# Side-chain swaps in a minibinder against PhnA

A binder at this site on PhnA, an alkylphosphonate utilization operon protein, has to handle several kinds of chemistry at once. The target presents a greasy helical face, a sheet bordered by charged residues, and exposed backbone groups. Covering nonpolar surface is generally favorable, but any polar group buried along the way needs a partner to replace the water it loses.

Target sequence: MWSGDDAVQVVVYRLLSKLAMQDQLDMMYLEEETREWAEAGLVLVEIVRDSNGNILEEGDAVSIIKDLPVKGAGFTAKQGTTVKNIRMVLDDATHIQGRVNGTMIFLKTDFLKKL

Starting binder, 71 residues: DNLIEKFYKIMMKIAKNEKQKEIVKEIYKIILKLSEKTGDEELIEDIMSNLIFTFAKLNGKDPFNYVPYLQ

Co-folded model of the target and the binder:
Amino acid sequence: MWSGDDAVQVVVYRLLSKLAMQDQLDMMYLEEETREWAEAGLVLVEIVRDSNGNILEEGDAVSIIKDLPVKGAGFTAKQGTTVKNIRMVLDDATHIQGRVNGTMIFLKTDFLKKL
Amino acid sequence: DNLIEKFYKIMMKIAKNEKQKEIVKEIYKIILKLSEKTGDEELIEDIMSNLIFTFAKLNGKDPFNYVPYLQ
């Protein structure tokens, strides 16, 4: 039952929409107000900026601006490491997802420079 | 361990109540179906990590307790 936590329903709806999983979308029951909220976020433009204020977009390449430990992965990312094909984090303009040494990690945009 | 099973366990740990646990079960079924339809394991991993992060934030938990991140 999806009715008890509208914010979670909104997140799931938006992800299914981005993935074009219409069969699963059609099975979600949402109150009209909740559906309208979910769909409004699909047209929103989140502006994500690097450490210098440059706009970051899905698929961009960035570099890490200083040596920083990667918590939860047991290594240190070195200054100048390139992270390609970044992904935006849903409803969070302060982080992106990227791979360093084959590991997907969350990267604070304050530590990144657009290449 | 299977990454999708690991995802499920983490999401269940984050869930606050029985309603959210039922939602996590539905999300798990969706991820399994998507994994079967796509050959892109990196996409599935990215989606699962994004869901963990977002779900933790929505529940007032520190998302960085559940995902690797640049410190």

All structures here are models, and every gain, loss or tie in binding is computed rather than measured. Each mutant is made from, and compared with, the best design so far, called the incumbent. Its swaps are carried forward only if it takes that place.

## The arginine patch

The first mutant combines D46G in helix 3 with Q71N at the tip of the binder's tail, and predicted affinity increases. Gly46 gives up the aspartate's salt bridges to target Arg87 and Arg99 but keeps the backbone hydrogen bond to Gln97. Asn71 trades contacts with target Pro69 and Lys71 for a hydrogen bond to His95, while binder Ser49 gains one to target Gln97. Neither swap can be credited alone. The mutant becomes the incumbent.

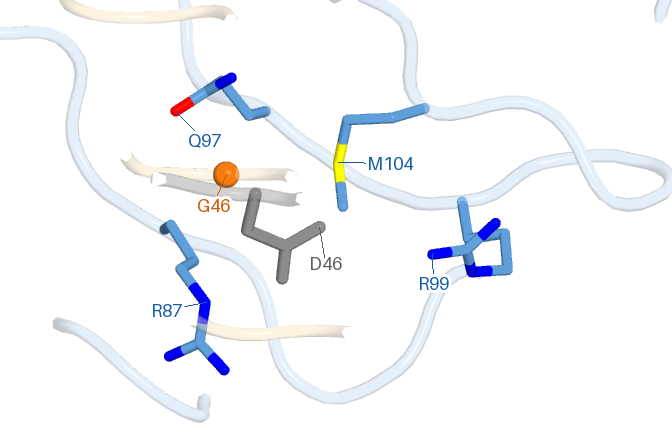
D46G near target Arg87, Gln97, Arg99 and Met104, with the old side chain gray, the new one orange and target residues blue. Here and below, any dashes link polar atoms that lie close in one sampled model; only those that persist from model to model count as bonds in the text.

K19L with G46N is predicted to impair binding. In helix 2, Leu19 rests against target Asp5, which the lysine only grazed, and binder Gln20 and Ile23 lose their packing there. Asn46 adds contact with target Arg87 and Met104 but forms no salt bridge. Placing a hydrocarbon beside a carboxylate may be the cost, although either swap could be responsible.

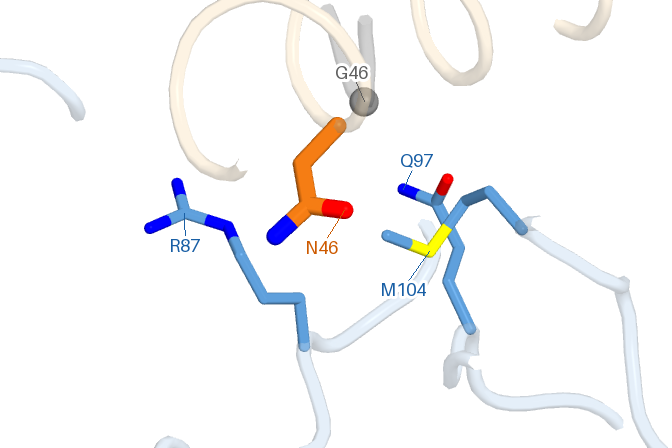
G46N beside target Arg87, Gln97 and Met104.

Predicted affinity decreases with I23V and E42K. The shorter Val23 still meets target Val8 but no longer reaches Asp5. In helix 3, Glu42 had a hydrogen bond to target Asn85 and a salt bridge to Arg99; Lys42 loses both and brings a positive charge up to the arginine. Repulsion is a plausible cause, perhaps compounded by thinner packing.

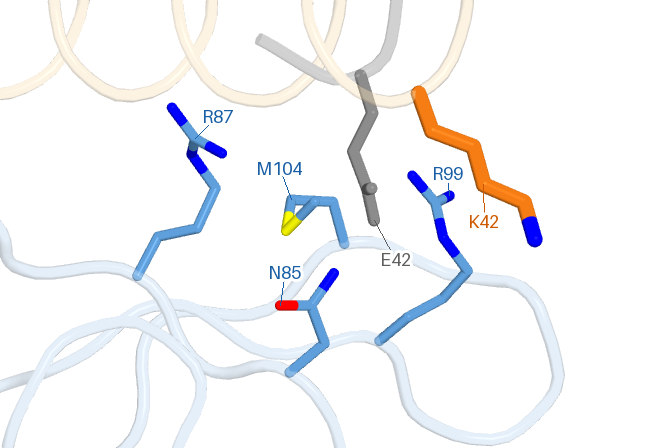
E42K among target Asn85, Arg87, Arg99 and Met104.

## The middle of helix 3

Pairing N50E with F53I is predicted to impair binding severely. The complex can no longer be modelled reliably, so only the old contacts offer clues. Asn50 hydrogen-bonds to target Gln97 and the backbone of Met88 and Leu90, while Phe53 lies against target Val89, Asp92 and Phe106. Glutamate cannot donate hydrogen bonds as an amide does, and isoleucine lacks the ring's broad face. Either could unsettle the interface.

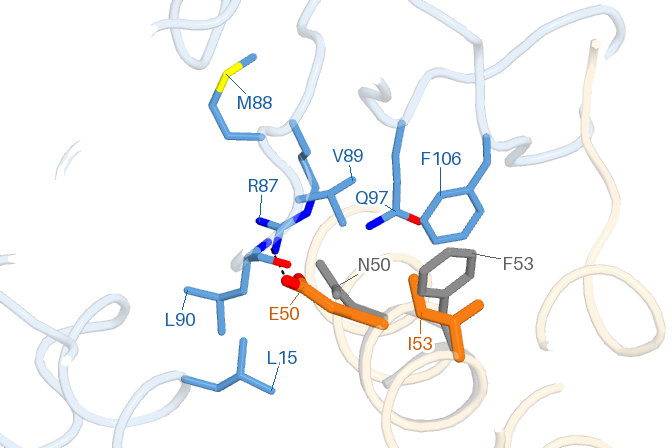
N50E and F53I with target Leu15, Met88, Val89, Leu90, Gln97 and Phe106.

For E42Q with L51V, predicted affinity decreases. Gln42 stays against target Arg99, but without the salt bridge or the hydrogen bond to Asn85. Val51 touches target Val11 in place of Leu15, and binder Gln20 and Ser49 also lose hydrogen bonds. Both mutants lacking Glu42 fare worse, which suggests that its charge helps, though each also shortens a hydrophobic side chain.

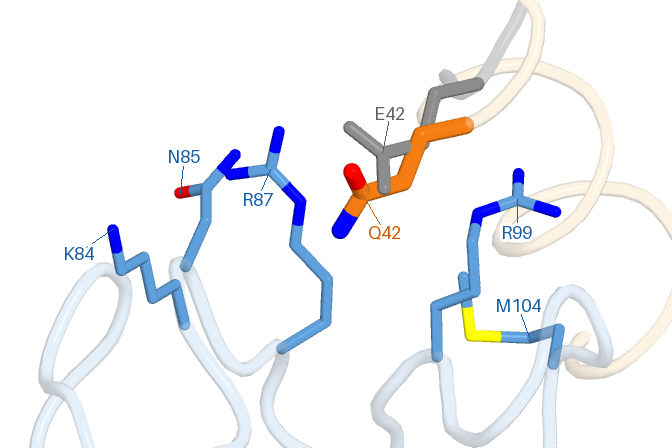
E42Q near target Asn85, Arg87 and Arg99.

Q20N with N50H leaves predicted affinity essentially unchanged. Asn20, in helix 2, falls short of the hydrogen bond that glutamine made to target Asp5. His50 keeps the bond to the backbone of target Leu90, loses those to Met88 and Gln97, and nestles against Leu15, Val89 and Leu90. Added packing may offset the lost polar contacts. The incumbent stays.

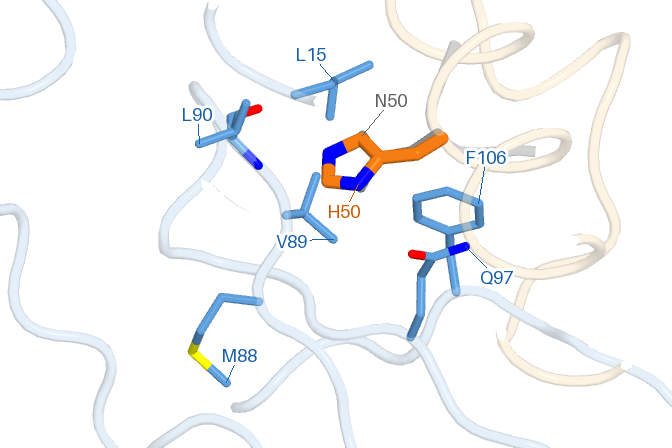
N50H surrounded by target Leu15, Met88, Val89, Leu90, Gln97 and Phe106.

On its own, N50Q is predicted to improve binding. Gln50 preserves the hydrogen bonds to target Gln97 and the backbone of Met88 and Leu90, and it also reaches Leu15 and Phe106. The extra methylene seems to fill space between the target's helix and sheet while leaving the amide satisfied. The gain comes despite losses elsewhere, including the contact of binder Ile47 with target Leu15. Gln50 joins the incumbent.

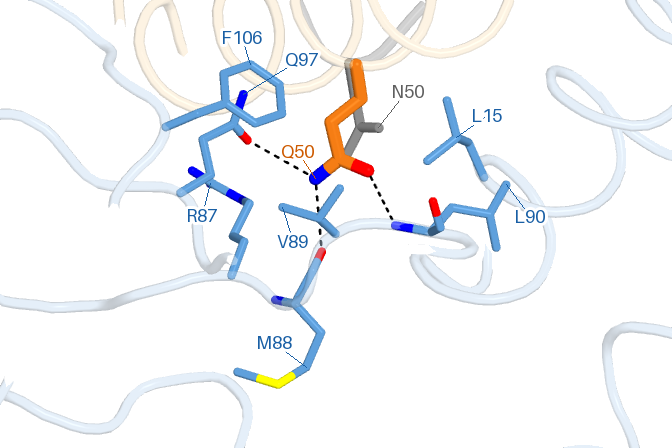
N50Q with target Leu15, Met88, Leu90, Gln97 and Phe106.

## The tail and the flanking helical contacts

With G46D and F64E, predicted affinity increases, and both swaps are carried forward. Restoring Asp46 recovers the salt bridges to target Arg87 and Arg99. In the tail, Glu64 forms a salt bridge with target Lys71, whereas the phenylalanine leaned on His95, which binder Phe53 now contacts. Both new acids thus face positive charges. Since removing Asp46 also accompanied a predicted gain, its own contribution remains uncertain; the partner swaps may explain both results.

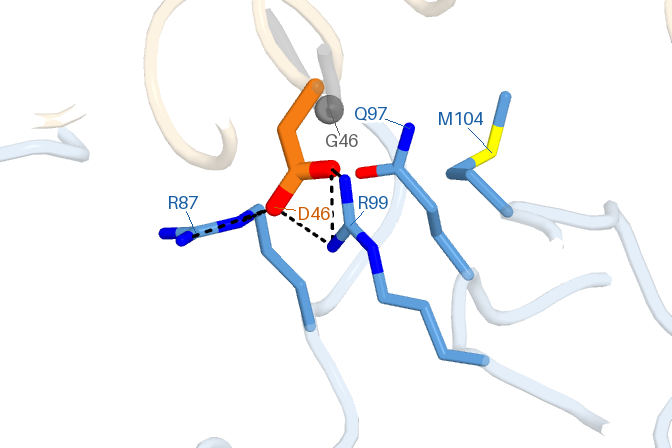
G46D facing target Arg87, Gln97, Arg99 and Met104.

E26D with L70F sharply decreases predicted affinity, and no trustworthy bound arrangement emerges. Glu26, in helix 2, has no persistent contact with the target. Binder Leu70, by contrast, sits among target Ile64, Leu68 and Leu107 and pairs its backbone with Phe106. A rigid ring may not fit this hydrophobic pocket, although an indirect effect of Asp26 cannot be excluded.

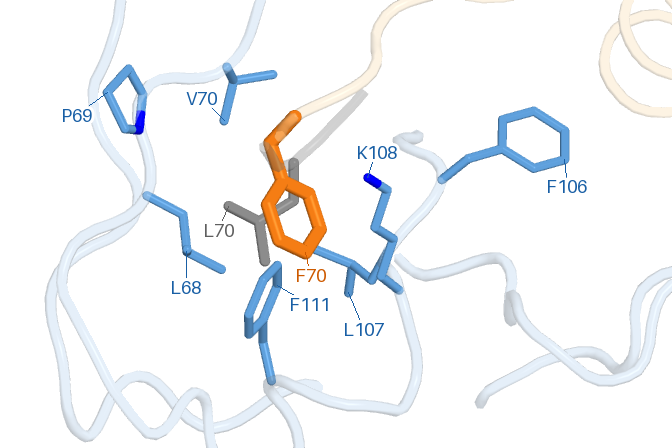
L70F amid target Leu68, Phe106, Leu107 and Phe111.

The single tail swap P68K is predicted to impair binding greatly. Pro68 lies along target Thr103, Met104 and Ile105 and makes a backbone hydrogen bond with Phe106. With lysine, the binder's placement becomes too uncertain to interpret. Proline probably supplies both a compact nonpolar surface and a backbone restraint that positions the tail, and a long, flexible, charged residue is a poor substitute for either.

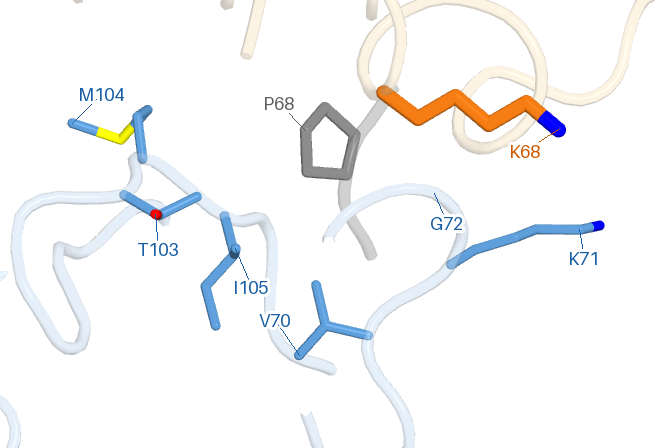
P68K beside target Thr103, Met104 and Ile105.

L34I, in helix 2, makes no appreciable difference to predicted affinity. Isoleucine meets target Met21 and Gln24 just as leucine does, so the branching of the side chain appears to matter little here. Leu34 is retained.

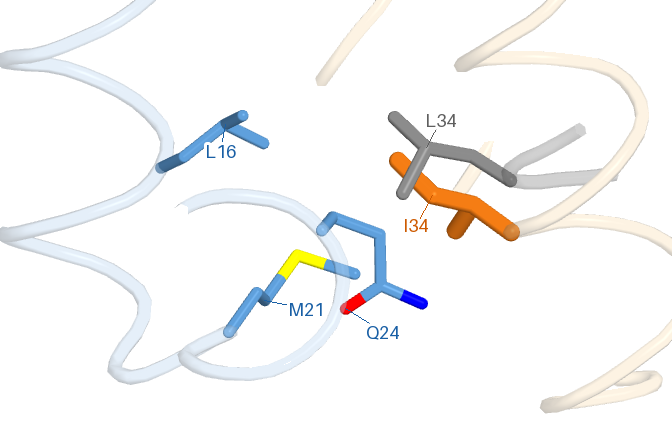
L34I near target Leu16, Met21 and Gln24.

A large decrease in predicted affinity follows P68Q with L70M. Gln68 leaves the target's Thr103–Phe106 strand and touches Lys71 instead, while Met70 finds no lasting contact. The backbone bonds from both positions to target Phe106 disappear, as do the bonds from binder Glu64 and Tyr69 to target Lys71. The tail appears to have come off its track. Losing proline could suffice, given P68K, so methionine's share is unclear.

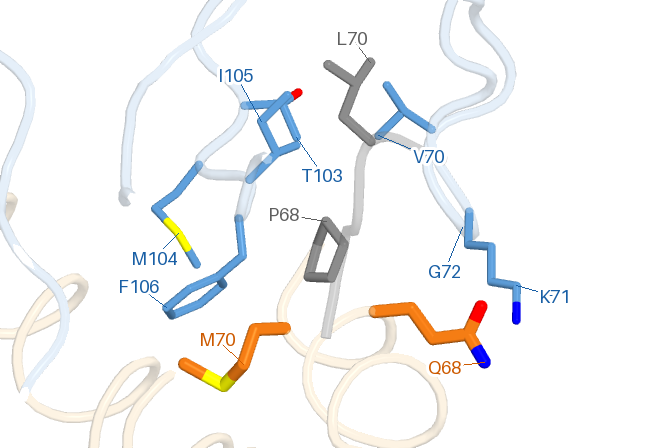
P68Q and L70M with target Lys71, Thr103, Met104, Ile105 and Phe106.

Q50M with L70W is predicted to impair binding heavily, leaving no dependable model of the complex. Methionine lacks the amide through which Gln50 bonds to target Met88, Leu90 and Gln97. Tryptophan is much bulkier than the leucine seated against target Ile64, Leu68 and Leu107. Unsatisfied polar groups and crowding are both reasonable explanations.

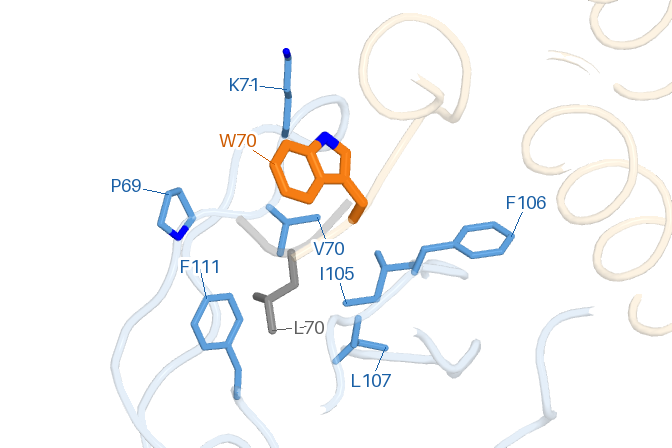
L70W, with the mutant laid onto the earlier design's pose, near target Pro69, Val70, Phe106, Leu107 and Phe111.

Predicted affinity also decreases steeply for Q50K with L70V, whose bound position is likewise unresolved. Lys50 would bring a charge next to target Leu15 and Phe106 and could not reproduce the amide's mix of donor and acceptor. Val70 may be too short for the leucine's pocket. Larger and smaller residues at binder position 70 thus both accompany heavy predicted losses, though always alongside another swap.

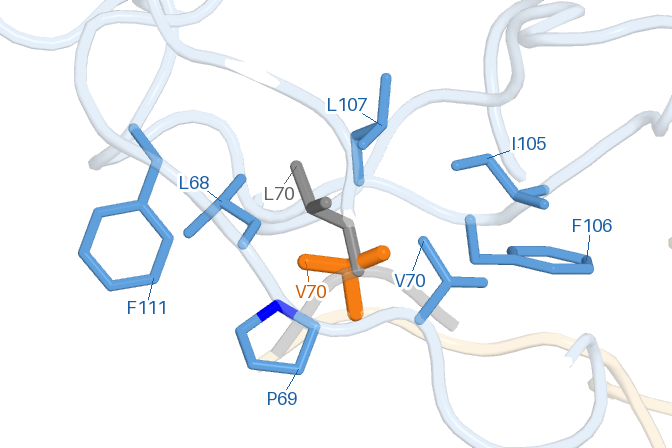
L70V among target Leu68, Ile105, Phe106, Leu107 and Phe111.

Together, E26D and Y69K are predicted to weaken binding substantially. Binder position 26 stays clear of the target with either acid. In the tail, Tyr69 had rested against target His95 and Phe106, hydrogen-bonding to His95 and, through its backbone, to Lys71. Lys69 sustains none of this, and binder Pro68 shifts away from target Met104 toward Gly72. Loss of the tyrosine is the likelier cause.

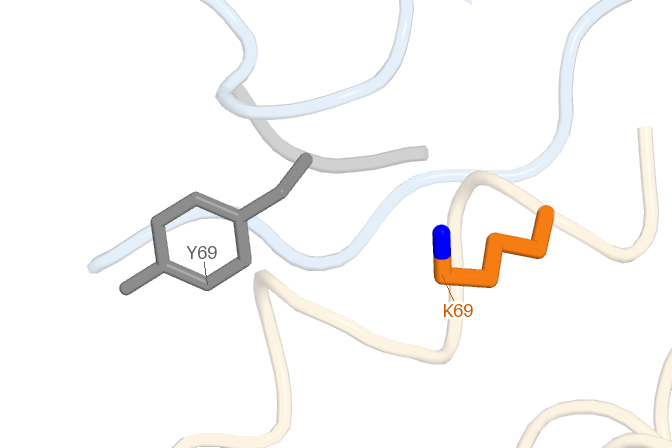
Y69K, with the old binder laid onto the new pose and no target residue close enough to be drawn.

With L34F, predicted affinity holds about level. The ring keeps leucine's contacts with target Met21 and Gln24. Binder Ile30 gains contact with target Gln24 and Met27, while binder Ile47 loses touch with target Leu15. Position 34 evidently has room for varied hydrophobic shapes, and the incumbent keeps its leucine.

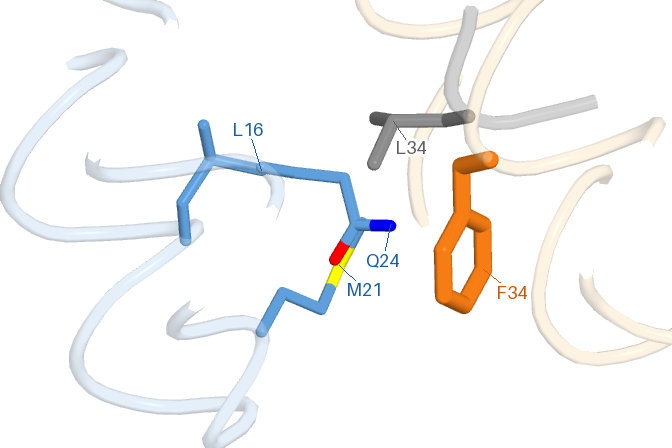
L34F beside target Leu16, Met21 and Gln24.

N71S is predicted to be roughly neutral for binding. In the incumbent, the terminal Asn71 holds target Pro69 through a hydrogen bond between backbones, and serine does the same. Because that bond needs no particular side chain, the tolerance is understandable. Asn71 stays.

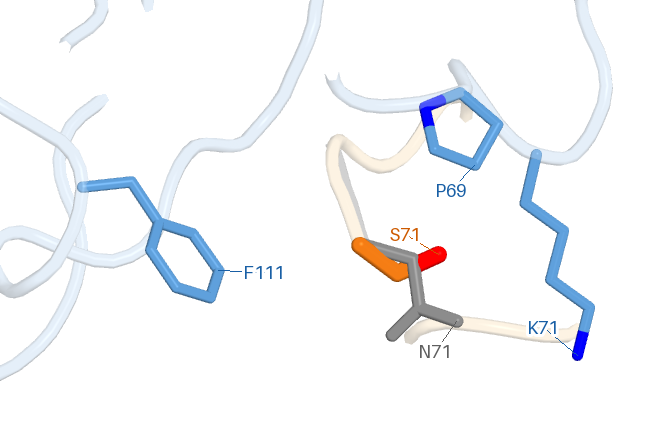
N71S near target Pro69, Lys71 and Phe111.

## Helix 3 against the leucines and Asp92

The combination of I47A and K57E decreases predicted affinity by a wide margin. Ile47 fits against target Leu15, Leu19 and Met21, whereas alanine only brushes the leucines. Lys57 forms a salt bridge with target Asp92, which Glu57 replaces with a close approach between negative charges. Binder Asp46, Gln50 and Pro68 also lose some packing. A hydrophobic gap and repulsion may both contribute.

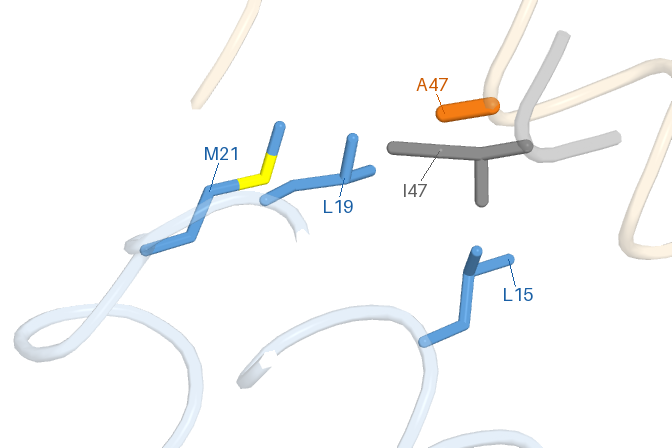
I47A opposite target Leu15, Leu19 and Met21.

## The whole interface

The best design is the incumbent formed by G46D and F64E. It differs from the start by N50Q, F64E and Q71N, with position 46 back at aspartate. Its predicted affinity is far higher than the starting binder's, and its interface is modelled with confidence.

Final binder: DNLIEKFYKIMMKIAKNEKQKEIVKEIYKIILKLSEKTGDEELIEDIMSQLIFTFAKLNGKDPENYVPYLN

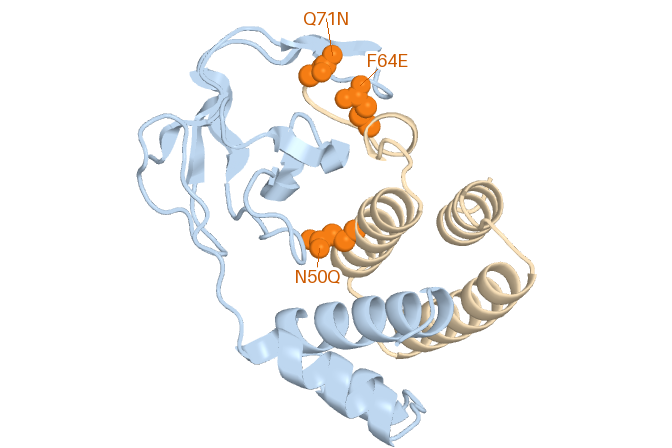
The final complex, with the target pale blue, the binder pale orange and side chains that differ from the start shown as orange spheres.

The predictions favor a binder that lays its tail along the target strand bearing Phe106. That means keeping Pro68, the aromatic Tyr69 against target His95 and Phe106, and a leucine-shaped side chain at binder position 70. The evidence is most direct for proline, whose replacement alone causes a large predicted loss.

In helix 3, they favor glutamine at position 50, the only predicted gain traced to a single swap, for its ability to hydrogen-bond while reaching nonpolar neighbors. Paired swaps give less certain support to full-sized hydrophobic residues at binder positions 23, 47, 51 and 53. They also point toward complementary charges: binder Glu42, and more tentatively Asp46, at the target's arginines, Lys57 at target Asp92, and Glu64 at target Lys71. Binder position 34 accepts several hydrophobic residues, and position 71 accepts either asparagine or serine.

On this computed evidence, the changes to avoid are a charge at binder position 50, like charges facing target Arg99 or Asp92, trimmed side chains against the target's greasy helix, and anything that lifts the tail from its backbone partners.